# Side-chain replacements in a minibinder against a Burkholderia STAS-like protein

The starting design is a 94-residue minibinder that lays a four-stranded sheet against its target, a STAS-like domain-containing protein from Burkholderia. Nothing was assayed; all structures and effects on binding are model predictions.

Target sequence: MVIRALDLVAQCYSNADGQKVYEAIVRLLSKGEPVVVSFDGVDAVPSSFVNSAFIALLEKFPFDRVKQLLSFRQTTPQINEMIRSRFAFEAERRARSH

Starting design: SKEDEYGNYFEILNSPKGRMYANFNPELKTLAVILTDKNGKQLAFHEFKTKAKDYDEAKKEAEKILEKLIKEGVILPDGEIDPEKAKLVKEILQ

Predicted starting complex, target first:
């Protein structure tokens, strides 16, 4: 299923914005449904948005499930790097916390 | 849900001709600065490490950034944002 971020929120800036995107994704991932998040109309996103929208999914799903089911399109280089770096940081942090 | 647990969002400039937002991420110790035109189109974005320890310090830092962006001509006295100078925000805030 394709979810356009700007259909859910007016902008992708805050933790609260990300939580609204998370709520749409988490219901679909719980059913095992693939989700594509479109960033059409969005040039950049802060780390707080990525944390609440996507990193928070790791509280309910393993990395492998999120990687299998969640993908992104119509991104910018900044959005791609923010998402990649936030997931990489979280994976490294969890590996070190024993 | 984790509202505001990962960051704080506030409006530093809200004028009919342009807006400036800031977002403080206390987990990463970062401050994001966002400029938009009157229609909400994003004109600038920069997220960087901050020494701010809390929301109050981050807001004061964002207010000083506003003053600097006005001095540099990115934000005009009436609140309008120069879209060409907005492309330089990352360099201005280094």
């Amino acid at each position: 299923m394709v979810i356009r971020a700007l259909d859910l929120v007016a902008q992708c800036y805050s933790n609260a914005d990300g939580q609204k995107v998370y709520e749409a994704i988490v219901r679909l991932l719980s059913k095992g449904e693939p989700v594509v998040v479109s960033f059409d109309g969005v040039d950049a996103v802060p780390s707080s948005f990525v944390n609440s929208a996507f990193i928070a999914l790791l509280e309910k799903f393993p990395f492998d499930r999120v990687k299998q089911l969640l993908s992104f399109r119509q991104t910018t280089p900044q959005i791609n790097e923010m998402i990649r770096s936030r997931f990489a940081f979280e994976a490294e942090r969890r590996a070190r916390s024993h | 849900s984790k509202e505001d647990e990962y960051g704080n969002y506030f409006e530093i400039l809200n004028s009919p001709k342009g807006r400036m937002y800031a977002n403080f991420n206390p987990e990463l110790k970062t401050l994001a600065v966002i400029l938009t035109d009157k229609n909400g189109k994003q004109l600038a974005f920069h997220e960087f490490k901050t020494k701010a320890k809390d929301y109050d310090e981050a807001k004061k830092e964002a207010e000083k950034i506003l003053e600097k962006l006005i001095k540099e001509g990115v934000i005009l006295p009436d609140g309008e944002i120069d879209p060409e100078k907005a492309k330089l925000v990352k360099e201005i805030l280094q």

Residues belong to the binder unless labelled as the target's. Y9, Y21, I34 and T36 gather around target Y13, while F45 covers target A44, V45, P46 and Q78. N23, N25, E27 and E47 supply hydrogen bonds to a target helix carrying S47, S48 and N51, and L28 rests against target R86. Each mutant is made from, and compared with, the baseline, meaning the best design so far.

## 1. N8D

After N8D, the predicted affinity is far lower. N8, on strand 1, has no stable target contact, and with aspartate there the binder cannot be placed reliably. The replacement adds negative charge at nearly constant size, but the contacts do not explain the loss.

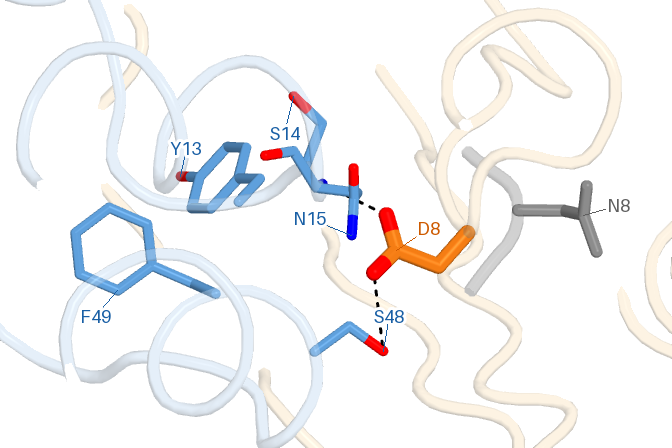
N8D is shown with the old side chain in gray, the new one in orange, and target residues including S14, N15 and S48 in blue. In every panel, a dashed line is a polar contact in that particular model; the text goes by what most predictions agree on, which may be fewer bonds.

## 2. Y9E

With Y9E, the binder is predicted to underperform the baseline severely. Y9, on strand 1, hydrogen-bonds to target Q11 and lies against target Y13 and S14. The mutant has no well-defined binding mode, suggesting that glutamate cannot stand in for the ring in this sequence.

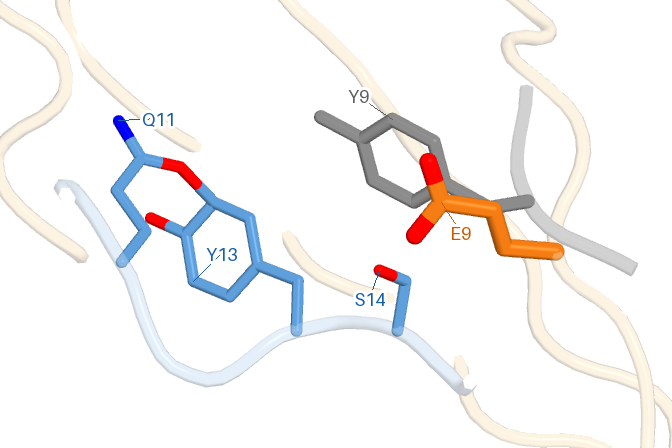
Y9E is shown beside target Q11, Y13 and S14.

## 3. S1T/E27D

For S1T/E27D, computed binding is much weaker than that of the baseline. The terminal S1 only grazes target Q19, whereas loop residue E27 hydrogen-bonds to target N51 despite lying near the like-charged target E90. No convincing complex forms. Aspartate may be too short for that bond, although neither replacement is tested alone.

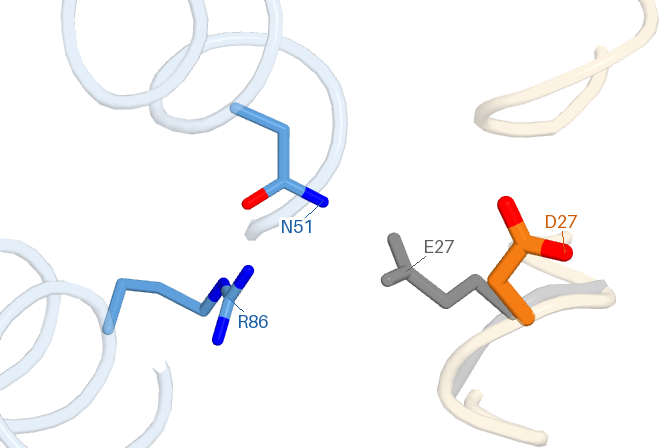
E27D is shown with target N51 and R86.

## 4. Q42H

The modelled grip of Q42H on the target loosens. Loop residue Q42 brushes target Y13, D43 and A44, and histidine settles more closely against the latter two. Closer packing brings no benefit here, for reasons the contacts leave open.

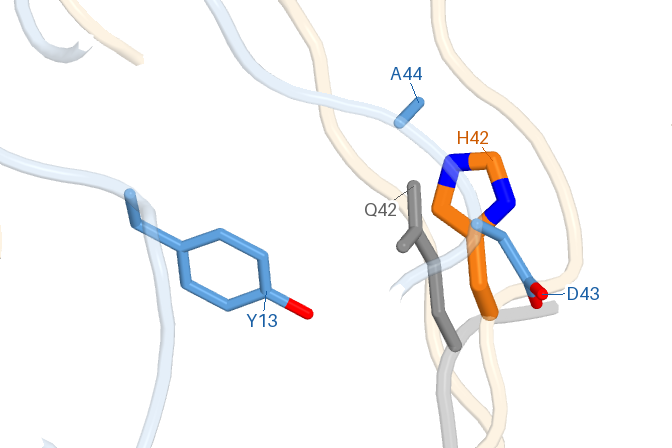
Q42H appears with target Y13, D43 and A44.

## 5. F24L/E47F

Of the baseline and F24L/E47F, the better predicted binder is the baseline, by far. F24, on strand 2, hardly reaches target S48, but E47, on strand 4, hydrogen-bonds to the backbone and side chain of target S47. Phenylalanine cannot make these bonds, which may explain the mutant's uncertain placement, though F24L could contribute.

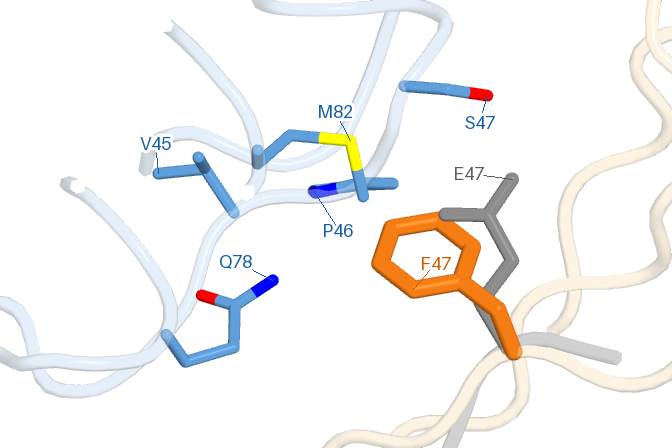
E47F is overlaid on the baseline pose near target P46, S47 and M82.

## 6. N23S

Relative to the baseline, N23S is predicted to favor complex formation. On strand 2, serine keeps asparagine's hydrogen bonds to target S48 and the backbone of target Y13. Both S23 and A32 now meet target P46, while Y6 leaves target N51. The shorter side chain plausibly lets the sheet sit closer. N23S is carried forward.

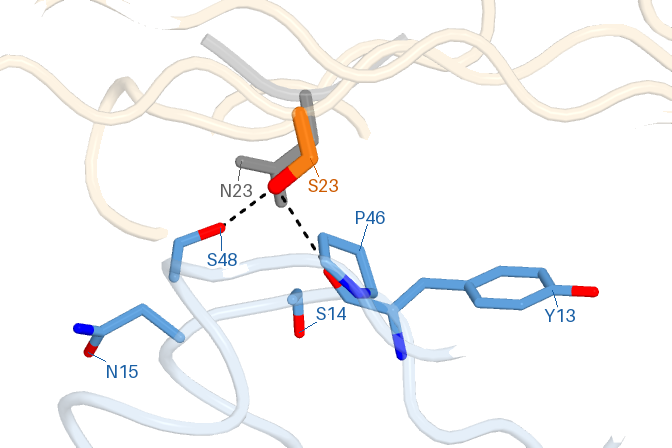
N23S is shown among target Y13, P46 and S48.

## 7. S23W

After S23W, the expected affinity is far lower. The hydrogen bonds and packing of S23 give way to a poorly defined complex. A bulky indole probably cannot fit a site that accepts asparagine and prefers serine.

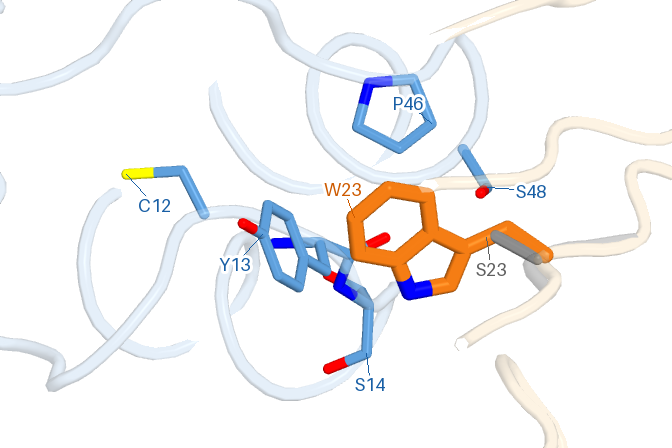
S23W is overlaid on the baseline pose beside target Y13, P46 and S48.

## 8. F45W/E47D

F45W/E47D falls far short of the baseline in predicted binding. Both replacements lie on strand 4, and no dependable pose emerges. Tryptophan may crowd the patch around target P46 that F45 covers, or aspartate may fail to reach target S47; the effects cannot be separated.

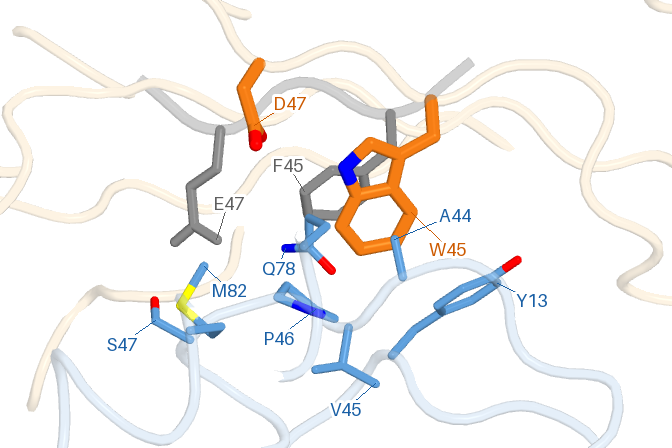
F45W/E47D is shown with target A44, V45, P46, S47 and Q78.

## 9. Y9E/Y21D

For Y9E/Y21D, modelled binding is weaker than that of the baseline. The tyrosines, on strands 1 and 2, both hydrogen-bond to target Q11, and neither replacement does. E9 bonds to target S14 but approaches the like-charged target D17, while D21 stays against target Y13. T36 takes over from Q42 in bonding to target Y13, A32 leaves target P46, and F45 leaves target Q78. Lost contacts and added charge may both matter.

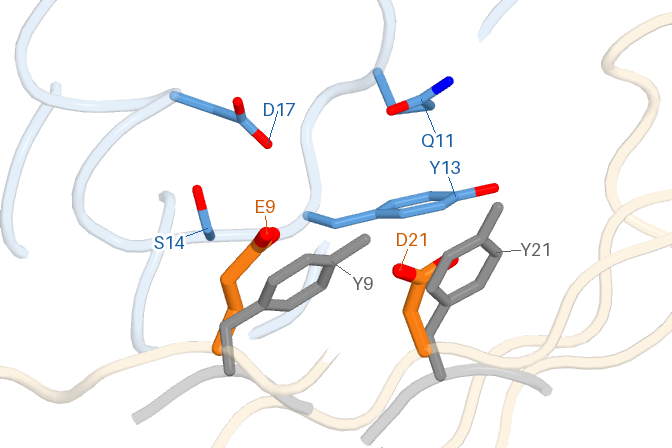
Y9E/Y21D appears with target Q11, Y13, S14 and D17.

## 10. Y6W/E47D

The predicted grip of Y6W/E47D loosens sharply. Y6, on helix 1, has no persistent target contact in this baseline, and the mutant finds no settled position. Shortening E47 again endangers its bonds to target S47, but the larger ring could also be responsible.

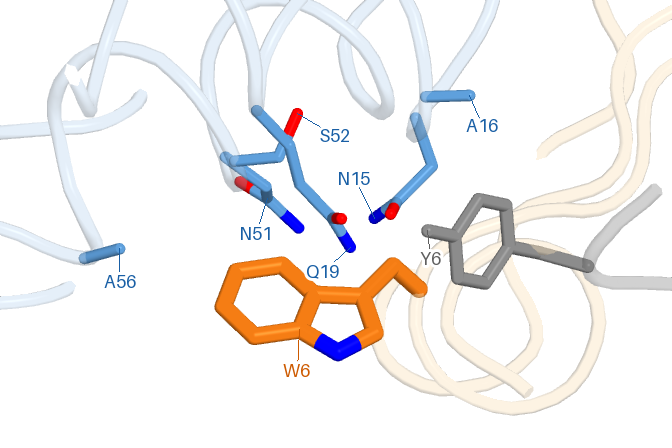
Y6W is overlaid on the baseline pose near target N15, Q19, N51 and S52.

## 11. F45Y

Of the baseline and F45Y, the baseline is the better predicted binder. Tyrosine preserves the packing of F45 and adds hydrogen bonds to target Q78 and the backbone of target V45. The contacts alone do not explain the decline; perhaps these bonds fail to repay the cost of stripping water from the hydroxyl.

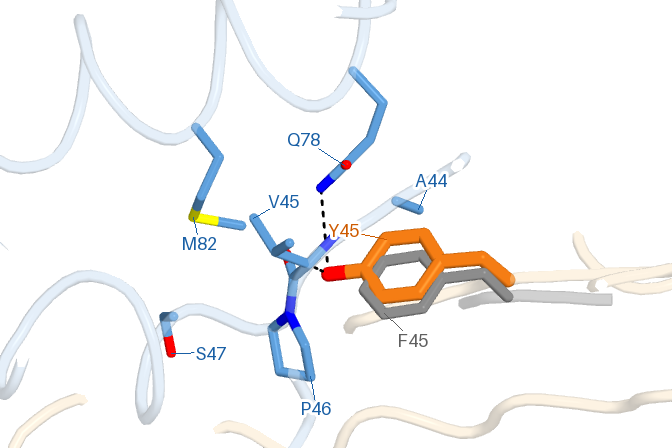
F45Y is shown against target A44, V45, P46 and Q78.

## 12. A32I/E47D

Relative to the baseline, A32I/E47D is predicted to disfavor complex formation strongly. A32, on strand 3, touches target P46, where branched isoleucine may lack room. The mutant cannot be positioned with confidence, as in both earlier pairs containing E47D, which casts suspicion on the shorter acid without isolating it.

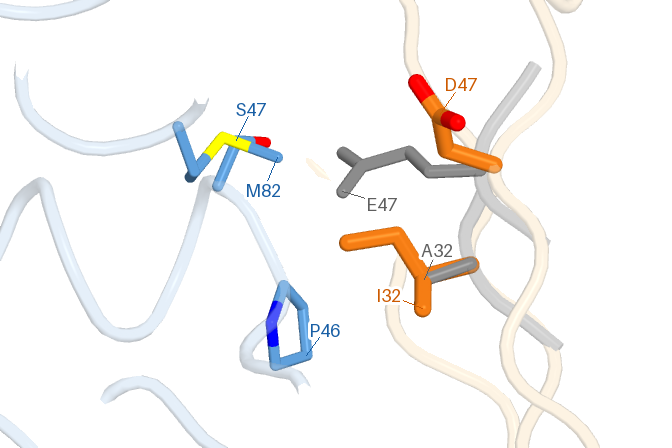
A32I/E47D is overlaid on the baseline pose with target P46, S47 and M82.

## 13. N8D/Y21S

After N8D/Y21S, the computed affinity is higher. Whereas N8 only skims target N15 and S48, D8 lies against target N15 and hydrogen-bonds to its backbone. S21 gives up most contact with target Y13, and R19 replaces Y21 in bonding to target Q11. N8D alone fares badly in the starting design, so its effect appears to depend on context. Both replacements join N23S in the baseline.

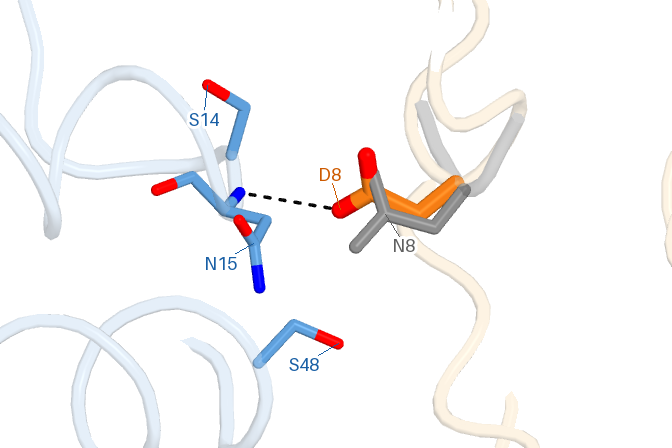
N8D is shown with target S14, N15 and S48.

## 14. Y6W

With Y6W, the binder is expected to underperform the baseline by a wide margin. Y6 here rests on target Q19, while tryptophan lies on target N51 and S52. S23 loses its bond to the backbone of target Y13, and A32 parts from target P46, suggesting that accommodating the larger ring disturbs the sheet's fit.

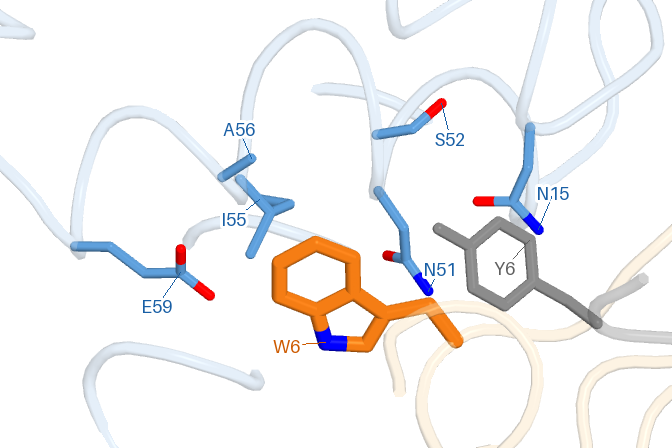
Y6W is shown near target N51, S52 and A56, with the baseline binder overlaid on the new pose.

## 15. E47Q

For E47Q, predicted binding is much weaker than that of the baseline. Glutamine loses glutamate's hydrogen bonds to target S47 and merely grazes target M82. The binder shifts: S23 and N25 gain contacts around target S47, but D8 leaves target N15 and Y6 leaves target Q19. Since length is preserved, the carboxylate, a stronger hydrogen-bond acceptor, seems important.

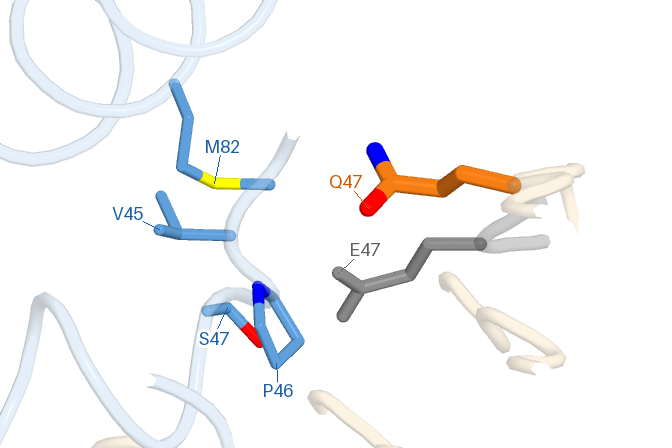
E47Q appears with target P46, S47 and M82.

## 16. Y9E

The modelled grip of Y9E tightens greatly. E9 stays against target Y13 and S14, although it loses the bond to target Q11 and lies near target D17. Y6 moves from target Q19 to target N51, adding a hydrogen bond through its own backbone. Meanwhile, S23 and E27 lose their bonds to target Y13 and N51, respectively, and E5 approaches the like-charged target E59.

These mixed changes do not fully explain the gain. Given mutants 2 and 9, glutamate may help only alongside D8, S21 or both, perhaps by letting helix 1 resettle. Y9E is carried forward.

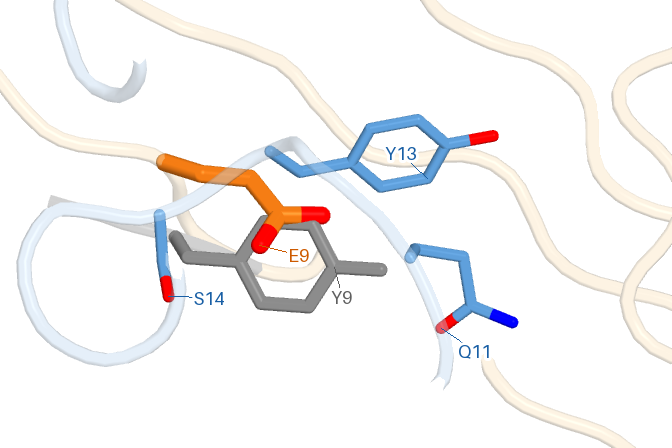
Y9E is drawn with target Q11, Y13 and S14.

## 17. G7L

Of the baseline and G7L, the baseline is much the better predicted binder. G7, in the loop after helix 1, bonds through its backbone to target N15; leucine makes no lasting contact. Y6 loses its bond to target N51, although S23 and E27 recover theirs. The turn may need a backbone conformation that glycine adopts more easily.

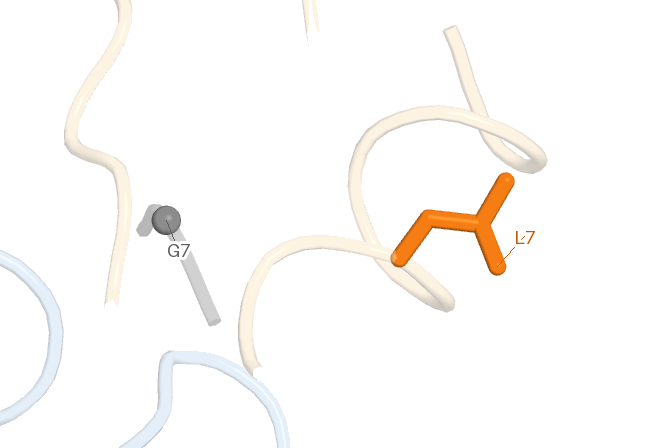
G7L is shown with the baseline binder overlaid on the new pose and no target residue near enough to draw.

## 18. D8Y/E9L

Relative to the baseline, D8Y/E9L is computed to disfavor complex formation strongly. L9 retains packing against target Y13 and S14 and removes the like-charge pairing with target D17. However, Y8 loses aspartate's hold on target N15, and E27 nears target E90. Losing that hold is a plausible cause, though not an isolated one.

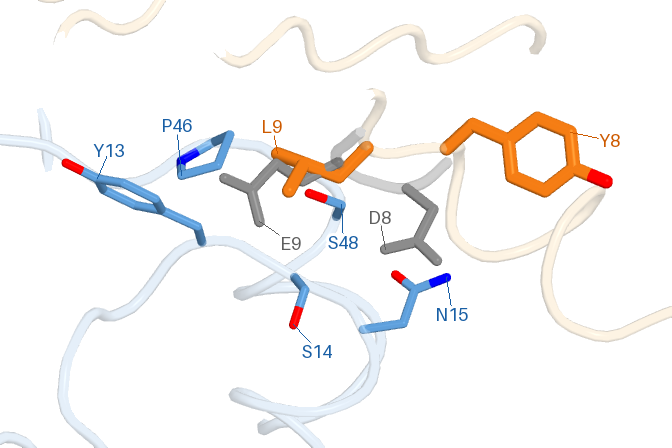
D8Y/E9L is shown with target Y13, S14 and N15.

## 19. E9R

After E9R, the predicted affinity is far lower. Arginine might be expected to pair with target D17, yet it makes no stable contact and gives up target Y13 and S14. The binder shifts, and Y6 loses target N51 as E27 regains it. The long, positive side chain seems incompatible with the arrangement that E9 supports.

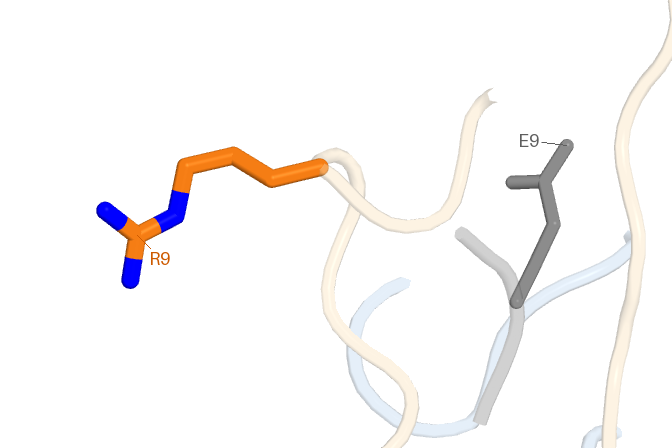
E9R is shown with the baseline binder overlaid on the new pose and no target residue within drawing range.

## Final design and target preferences

The best design is mutant 16, carrying N8D/Y9E/Y21S/N23S. It is predicted to bind far better than the starting design, with a confidently modelled interface.

Final design: SKEDEYGDEFEILNSPKGRMSASFNPELKTLAVILTDKNGKQLAFHEFKTKAKDYDEAKKEAEKILEKLIKEGVILPDGEIDPEKAKLVKEILQ

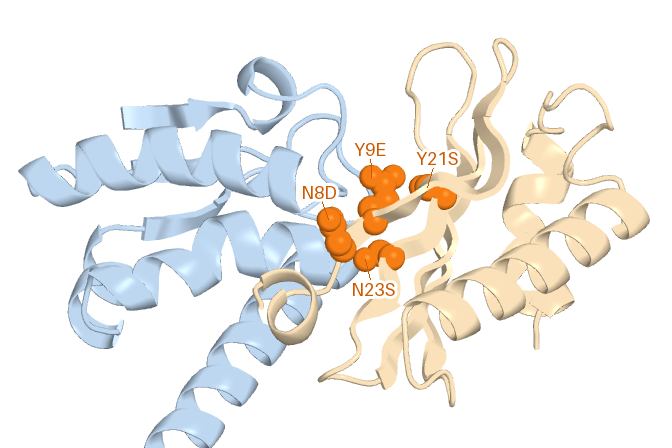
The final complex is shown with the target in pale blue, the binder in pale orange and the side chains that differ from the start as orange spheres.

The predictions favor a sheet that surrounds target Y13, here with E9, R19, I34, T36 and Q42, and fits closely over target P46. That fit is best served by a small polar residue at position 23 and by phenylalanine, rather than tyrosine, at 45. N25 bonds to target S47, while E27 and L28 cover target F89. Glutamate is preferred at 47, although its earlier bonds to target S47 are not among the final contacts.

Around target N15 and N51, the predictions favor tyrosine at 6, glycine at 7 and aspartate at 8, with K2 forming a salt bridge to target E59 nearby. The acids at 8 and 9 are favored in the design carrying serines at 21 and 23, whereas each alone harms the starting design. The modelled outcomes argue against tryptophan at 6 or 23, leucine at 7, arginine at 9, histidine at 42 and glutamine at 47, and against assuming that an added contact improves binding.